# Tuning a minibinder against a PTS IIA component

The target, the cellobiose-specific IIA component of a Propionibacterium PTS system: MPPSSTVWLMDDGRSGAPAGASSQPDNPTSELSTFSFRIIALAGEAHSLAVQSIRASQHSDFAEAGTLLERAEARLTDCHEVQTEALTAHARGEQLPVDILLIHAQDHLSMASTMIEDAQVFLDIYRRLATSPANPIPLEE

The starting 65-residue minibinder: LDLVFLGYFLGDVAQAVDPQDRAEVAALSAELLRVVAEGGDPKEMERLIKELHNVAIPRRRARKQ

The predicted pose of the binder on its target:
């Protein structure tokens, strides 16, 4: 990390020099990498908001928890739109390499979706415990 | 069509759908899997993918009409 040319610090190469870069896409593979980055970003934001909603529920900040959960759901919906765009492009016959980045992106979406569902359950549980702990909510069937 | 990617999509829409629409999503998913098994007509796959998304994903969840 001390060497200035290969330092693990981020002072070199942060300008993103495109010199000699082939910025022209020959095929749709570069666009699919863009889908993967978008999915990762949206799913990560959704997941973070859902975790924050759970924290707010634990502190009895239920209005905040509800707002955070709504934001998480909106980000997840955006994430689903990106996934559908990518899968539709793949179905049209565009070459879509299933690479590690795309798989990682799908795992983030799935984890965020599950966290949001859990956050809603925790919000309901903590809200009832704070106001009426003697009235447990039965599972609806 | 990549089956891993399709599997994530189908699982995600099944998780997202409102209970009243689960039978429709299940039927559309089965049809998409059949189309894939029969050779994967690109037009039919695209139609079914978009229809699954539109039924299952709550774009207007706060203002569902």
């Amino acid at each position: 990390m001390p060497p200035s040319s290969t330092v693990w610090l981020m002072d070199d190469g942060r300008s993103g020099a495109p010199a000699g870069a082939s910025s022209q896409p020959d095929n749709p593979t570069s666009e699919l990498s863009t889908f993967s980055f978008r999915i990762i970003a949206l799913a990560g934001e959704a997941h973070s908001l859902a975790v924050q909603s759970i924290r707010a529920s634990q502190h009895s900040d239920f209005a905040e928890a509800g707002t955070l959960l709504e934001r998480a759901e909106a980000r997840l919906t955006d994430c689903h739109e990106v996934q559908t765009e990518a899968l539709t492009a793949h179905a049209r016959g565009e070459q879509l390499p299933v690479d590690i980045l795309l798989i990682h992106a799908q795992d983030h979406l799935s984890m965020a979706s599950t966290m949001i569902e859990d956050a809603q359950v925790f919000l309901d549980i903590y809200r009832r415990l704070a106001t009426s702990p003697a009235n447990p909510i039965p599972l609806e069937e | 069509l990549d089956l891993v990617f399709l599997g994530y999509f189908l699982g995600d829409v099944a998780q997202a759908v409102d209970p009243q629409d689960r039978a429709e999503v299940a039927a559309l998913s089965a049809e998409l899997l059949r189309v894939v098994a029969e050779g994967g007509d690109p037009k039919e796959m695209e139609r079914l993918i978009k229809e699954l998304h539109n039924v299952a994903i709550p774009r207007r969840r706060a203002r569902k009409q």

The target's site is mostly helical, spanning T77 to R92 and L102 to E117, with V98 in the loop between. The binder meets it with helices 1 and 3 and nearby loops. Residues numbered 77 or higher here are the target's, and lower numbers are the binder's.

All structures and binding outcomes below are computed predictions, not assay results. Each round applies swaps to the baseline, the best design so far, and is judged against it.

## Helix 3 and the face of helix 1

Q: In round 1, what does P42->A/H53->D do in helix 3?

A: The pair is computed to be strongly unfavorable, and no reliable pose emerges. P42 only grazes target A91 and R92, whereas H53 packs against H80, E81 and T84 and hydrogen-bonds to T84. Replacing that ring with a negative charge near E81 is the likelier cause, though neither swap is tested alone.

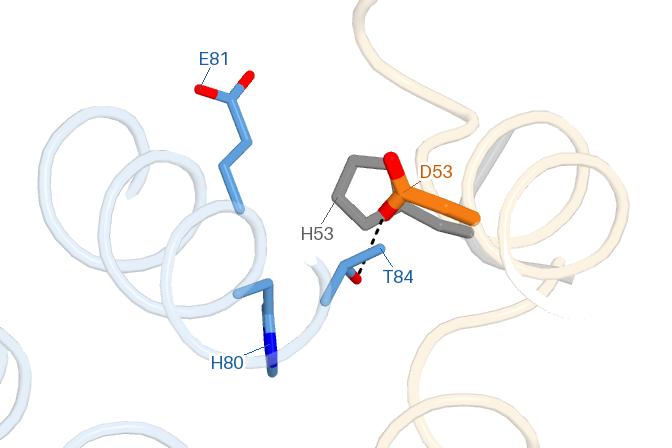
H53->D beside target H80, E81 and T84, with the old side chain gray, the new one orange and target residues blue. These views use one predicted model apiece and draw its polar contacts as dashes; the text follows the consensus of the predictions, so the two can differ.

Q: How does F5->A/A16->E, in helix 1, fare in round 2?

A: It is computed to be highly unfavorable, leaving the placement uncertain. F5 lies against target A86, L87, L102 and Q106, a largely nonpolar patch that alanine probably cannot fill. A16 hardly reaches H80, but the new glutamate may contribute too.

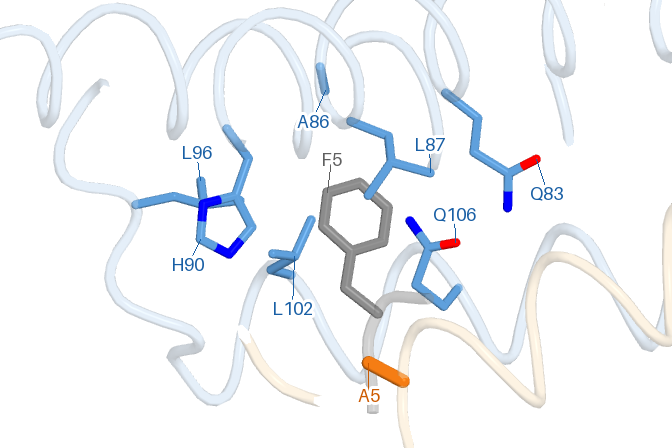
F5->A, overlaid on the earlier pose, near target L87, L102 and Q106.

Q: Round 3 tries Y8->K in helix 1. What follows?

A: The swap is computed to be very unfavorable, with no dependable pose. Y8 rests on target I103, Q106 and D107 and hydrogen-bonds to D107. Lysine could pair with that aspartate, but in this sequence it apparently cannot replace the ring.

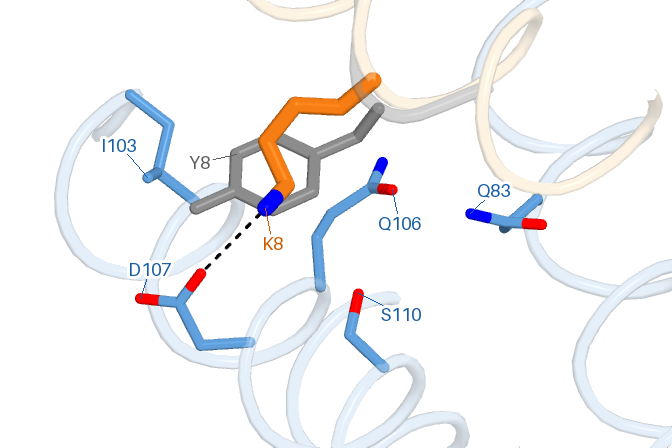
Y8->K near target I103, Q106 and D107.

Q: What comes of Q15->M, farther along helix 1, in round 4?

A: This is computed to be unfavorable. Q15 packs against and hydrogen-bonds to target E117, while methionine only brushes S110, S113 and T114. Binder M45 also loses touch with A91. This polar surface seems to suit an amide better than a nonpolar chain.

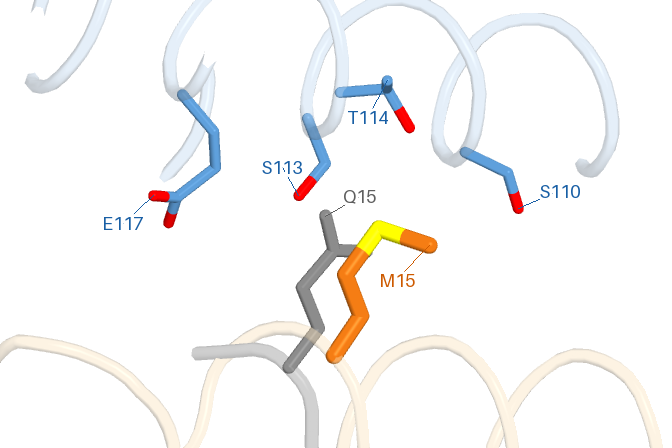
Q15->M facing target S110, S113, T114 and E117.

## The polar stretch of helix 1 and its neighbors

Q: Round 5 introduces D12->N/V13->T in helix 1. How does it compare?

A: The pair is computed to be favorable and becomes the baseline. N12 keeps aspartate's hydrogen bonds to target Q83 and S110 and its packing on L109, and adds packing on Q83. Binder F5 gains contact with H90. Removing a negative charge near target D107 may help, but V13->T could matter too, although neither residue there makes steady target contact.

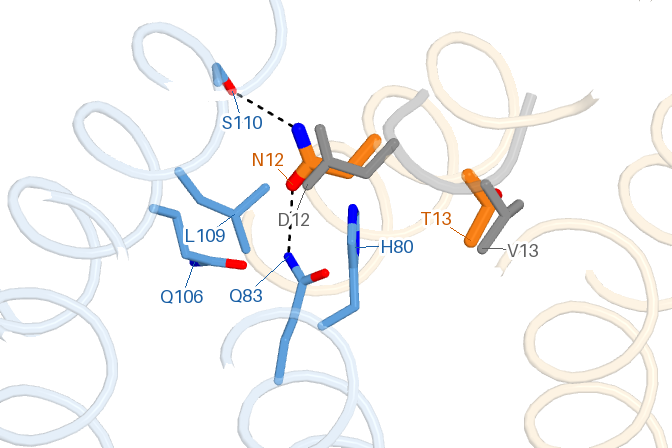
D12->N/V13->T with target Q83, L109 and S110.

Q: With N12 and T13 in place, what does Y8->K do in round 6?

A: Here it is computed to be favorable, and it is carried forward. K8 gives up target I103, still packs on Q106 and forms a salt bridge with D107. Binder N12 shifts its hydrogen bond from S110 to the Q106 backbone, while Q15 bonds to S110 and loses packing on S113. The contrast with round 3 shows that context matters. Perhaps binder D12, a helical turn away, had competed for the lysine.

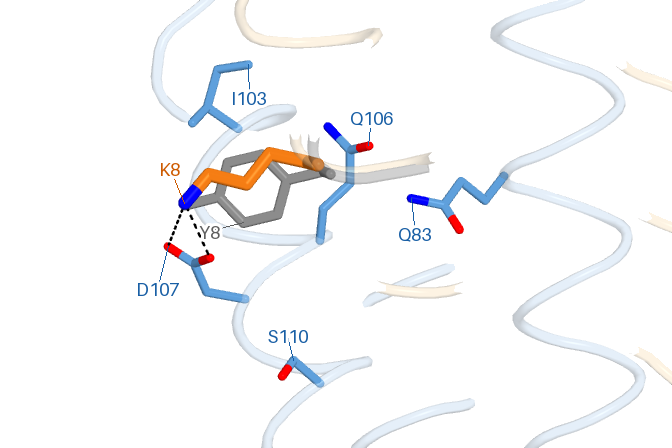
Y8->K beside target Q106, D107 and S110.

Q: Round 7 combines F5->S with R59->N, in the loop after helix 3. What is the result?

A: The combination is computed to be sharply unfavorable, and the binder finds no convincing pose. F5 by now covers target A86, L87, H90, V98, L102 and Q106, whereas R59 only skims T77. A small polar serine probably leaves that patch bare, though the swaps are not separated.

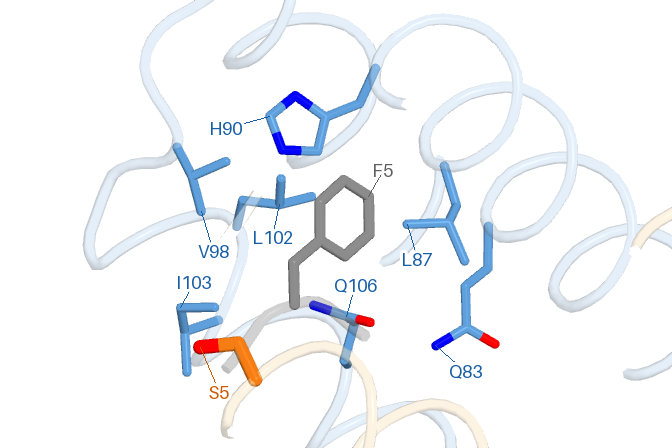
F5->S, superimposed on the earlier pose, among target L87, H90, V98 and L102.

Q: What about N12->D/Q15->R in round 8?

A: Together they are computed to be strongly unfavorable. D12 hydrogen-bonds to target Q83 and S110 but loses the Q106 backbone, plausibly because aspartate lacks an amide donor. R15 keeps a hydrogen bond to T114 and packs on S113 and E117, but drops glutamine's bonds to S110. Either change could be responsible.

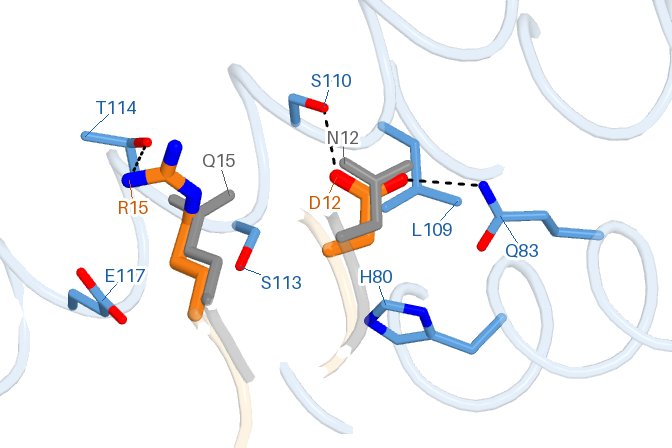
N12->D/Q15->R along target Q83, S110, T114 and E117.

Q: Round 9 pairs N12->D with M45->R in helix 3. How does that go?

A: It is computed to be highly unfavorable, with no trustworthy pose. N12 bonds to target Q83 and the Q106 backbone, and M45 packs on A91. Aspartate may disrupt the former network, while arginine would bring positive charge near target R92. Their shares cannot be told apart.

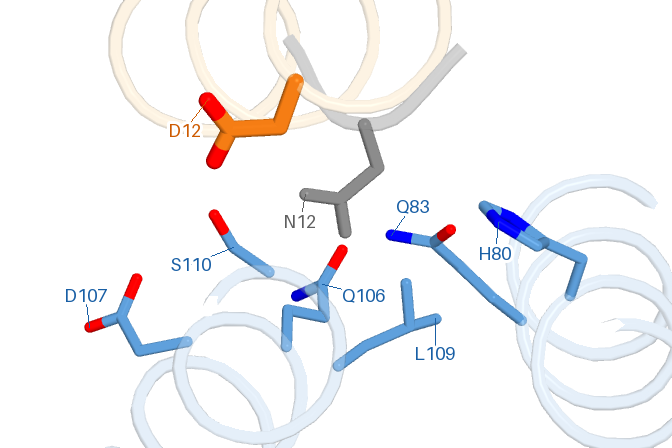
N12->D, placed on the earlier pose, near target Q83, Q106 and S110.

## Packing and hydrogen bonds along the helices

Q: In round 10, what is the effect of F9->I/R59->K, in helix 1 and the C-terminal loop?

A: The effect is computed to be very unfavorable, and the pose becomes uncertain. F9 spreads over target Q83, T84 and L87, which branched isoleucine may cover poorly. R59->K preserves charge at a position scarcely touching T77, so suspicion falls mainly on the lost ring.

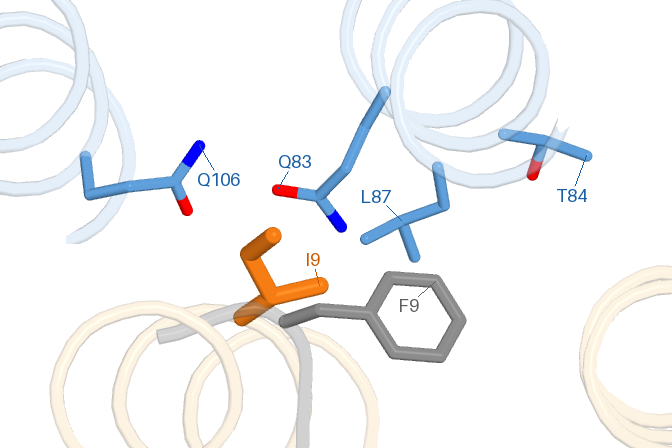
F9->I against target Q83, T84 and L87.

Q: Round 11 makes V4->I/A23->P, in helices 1 and 2. What happens?

A: These swaps are computed to be favorable, and both join the baseline. I4 packs on target I103 as valine did, perhaps more fully, and binder Q15 regains packing on S113. Position 23 makes no lasting target contact as either residue. These modest changes do not show which swap helps.

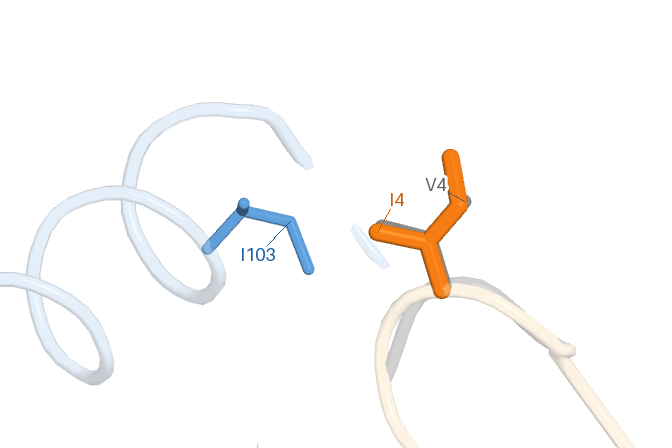
V4->I next to target I103.

Q: How does helix 3 respond to E46->Q/I49->V in round 12?

A: The change is computed to be strongly unfavorable, and no credible pose remains. E46 packs on target T88 and R92 and forms a salt bridge with R92, while I49 leans on L87. Glutamine removes the charge and valine shortens the nonpolar reach, so either could weaken this side of the interface.

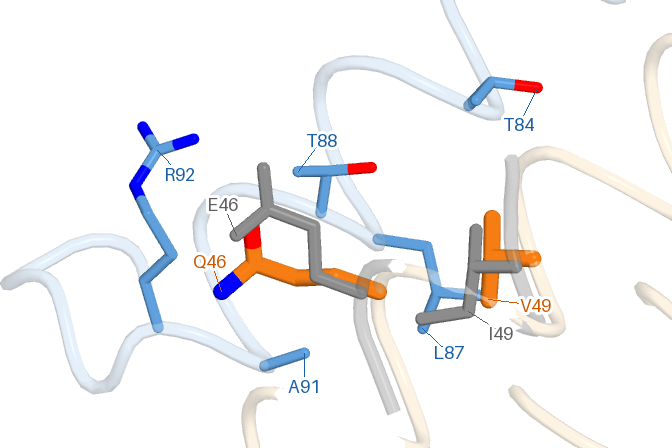
E46->Q/I49->V opposite target L87, T88 and R92.

Q: What does Q15->R do by itself in round 13?

A: Alone, it is computed to be highly unfavorable. Q15 hydrogen-bonds to target S110, including its backbone, and to T114, and packs on S113. Arginine merely grazes these and E117. Binder F5 and N12 also lose hydrogen bonds to Q106, though N12 gains S110. Arginine seems too long for this network, despite the nearby glutamate.

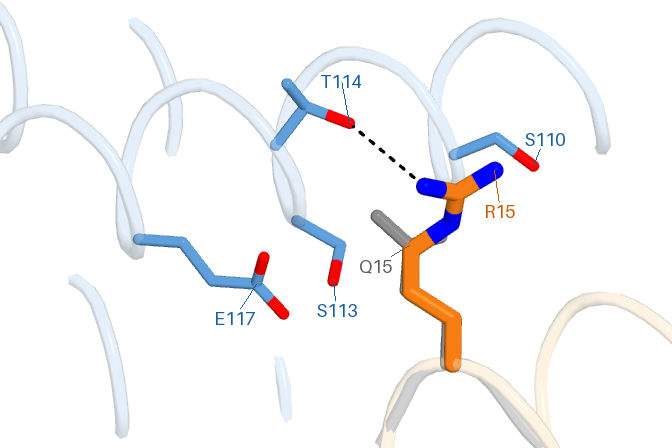
Q15->R beside target S110, S113, T114 and E117.

Q: Round 14 tests K8->I in helix 1. How does it fare?

A: Isoleucine is computed to be very unfavorable. It still packs on target Q106 but loses D107, salt bridge included. Binder F5 and N12 lose their hydrogen bonds to Q106, and S110 bonds to N12 instead of Q15. Position 8 appears to need a polar tip that reaches D107, which both lysine and tyrosine offer.

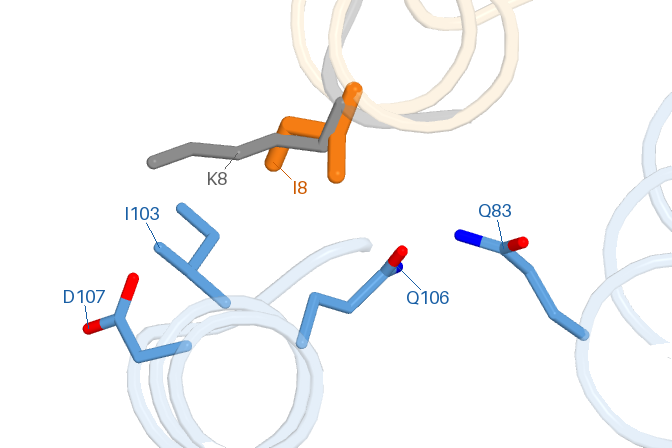
K8->I near target Q106 and D107.

## The loops and the aromatic positions

Q: In round 15, what does L1->H do in the N-terminal loop?

A: It is computed to be unfavorable. L1 packs on target H90 and A91, whereas histidine lies against V98. Binder D2 loses V98 and trades its backbone hydrogen bond to H90 for a side-chain one. Leucine seems to seat this loop better.

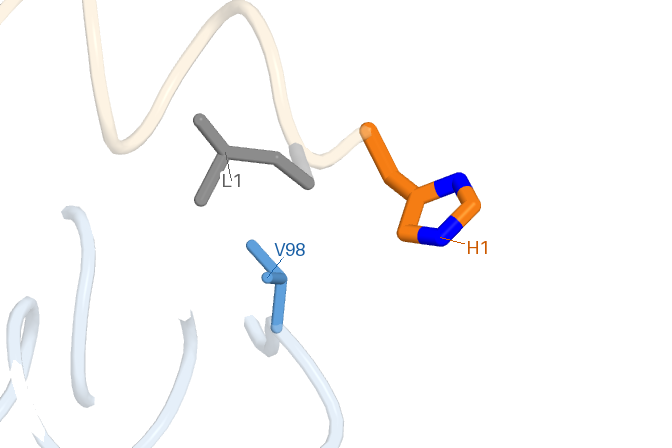
L1->H near target V98, with the old binder overlaid on the new pose.

Q: Round 16 tries V17->A in the loop after helix 1. What is the outcome?

A: The swap is computed to be about neutral, so the baseline keeps V17. Neither residue steadily touches the target, and binder N12's added packing on target S110 brings no clear benefit.

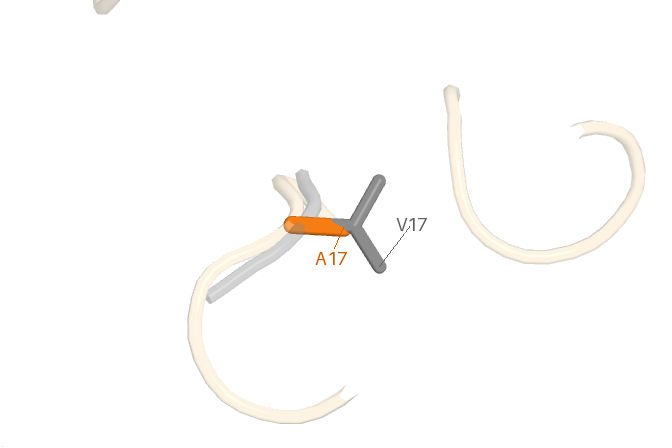
V17->A, with no target residue close enough to draw.

Q: What results from L1->V/F5->I in round 17?

A: The pair is computed to be unfavorable. V1 barely reaches target H90. I5 keeps L87, L102 and the backbone hydrogen bond to Q106 and adds I103, but loses packing on A86, H90, V98 and Q106. Binder F9 loses T84 and Q15 a bond to S110, while N12 gains packing on S110, and I49 and K50 on T88. The smaller nonpolar residues seem to preserve a pose while covering less of the patch.

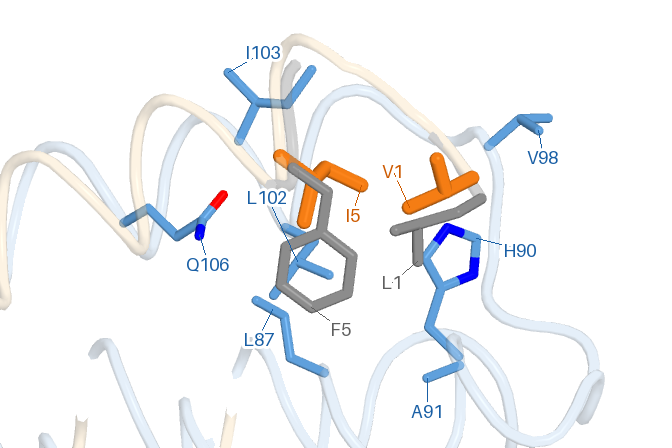
L1->V/F5->I around target L87, H90, V98 and L102.

Q: Round 18 applies F5->H/R61->H, in helix 1 and the C-terminal loop. How does it compare?

A: It is computed to be sharply unfavorable, without a reliable pose. R61 has no steady target contact, which points toward position 5 without isolating it. Histidine keeps a ring but is probably too small and polar for the patch around target L87, V98 and L102.

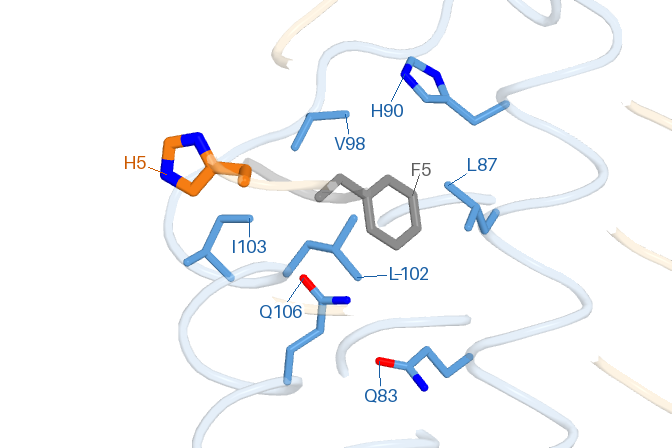
F5->H, laid over the earlier pose, near target L87, V98 and L102.

Q: In round 19, what follows from F9->V/I57->L, in helix 1 and the loop after helix 3?

A: This pair is computed to be strongly unfavorable, and the placement is unresolved. Valine likely cannot span target Q83, T84 and L87 as F9 does, echoing round 10. The altered branching at I57, which packs on T77 and H80, may also count.

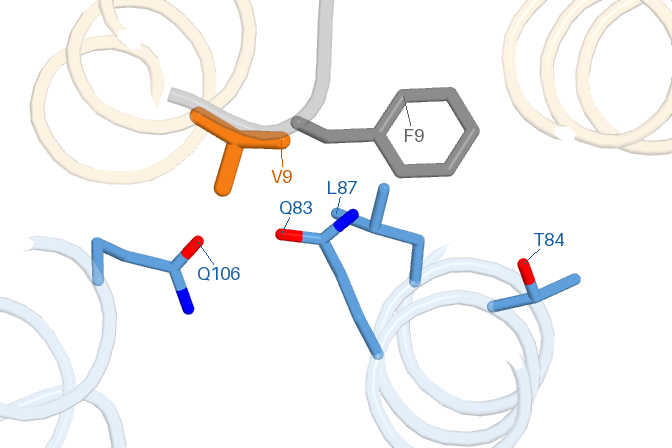
F9->V facing target Q83, T84 and L87.

## What the target wants from a binder

The best design is the round 11 baseline, carrying V4->I/Y8->K/D12->N/V13->T/A23->P. It is computed to be far more favorable than the start, and its interface is predicted with confidence.

Its sequence: LDLIFLGKFLGNTAQAVDPQDRPEVAALSAELLRVVAEGGDPKEMERLIKELHNVAIPRRRARKQ

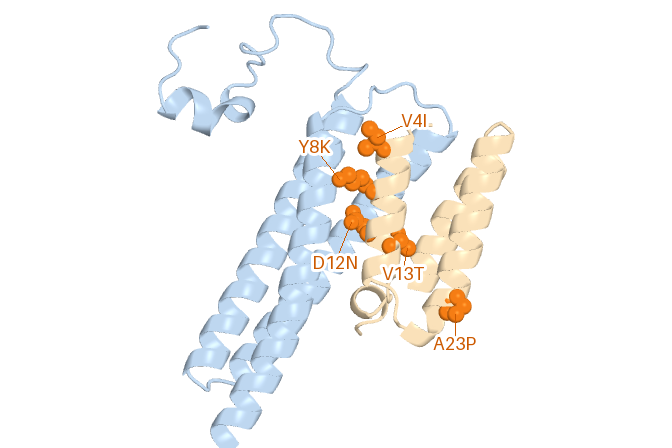
The final complex, target pale blue and binder pale orange, with side chains that differ from the start as orange spheres.

The predictions favor large nonpolar rings at binder positions 5 and 9, with F5 on the target's L87, V98 and L102 patch and F9 across Q83, T84 and L87. Every smaller or more polar replacement fares worse, although always alongside another swap. L1 on H90 and A91, and I4 on I103, extend this packing.

Farther along helix 1, they favor neutral amides: N12 bonding to target Q83 and the Q106 backbone, and Q15 to S110 and T114. K8 pairs with D107, but is favored only in the background containing N12 and T13.

On helix 3 and the following loop, evidence from paired swaps supports keeping E46 opposite target R92, H53 against H80, E81 and T84, and nonpolar M45, I49 and I57 on A91, L87 and the T77/H80 surface, respectively.

The predictions argue against histidine at binder position 1, isoleucine at 8, and methionine or arginine at 15. Less directly, they discourage aspartate at 12 or 53 and shrinking either F5 or F9.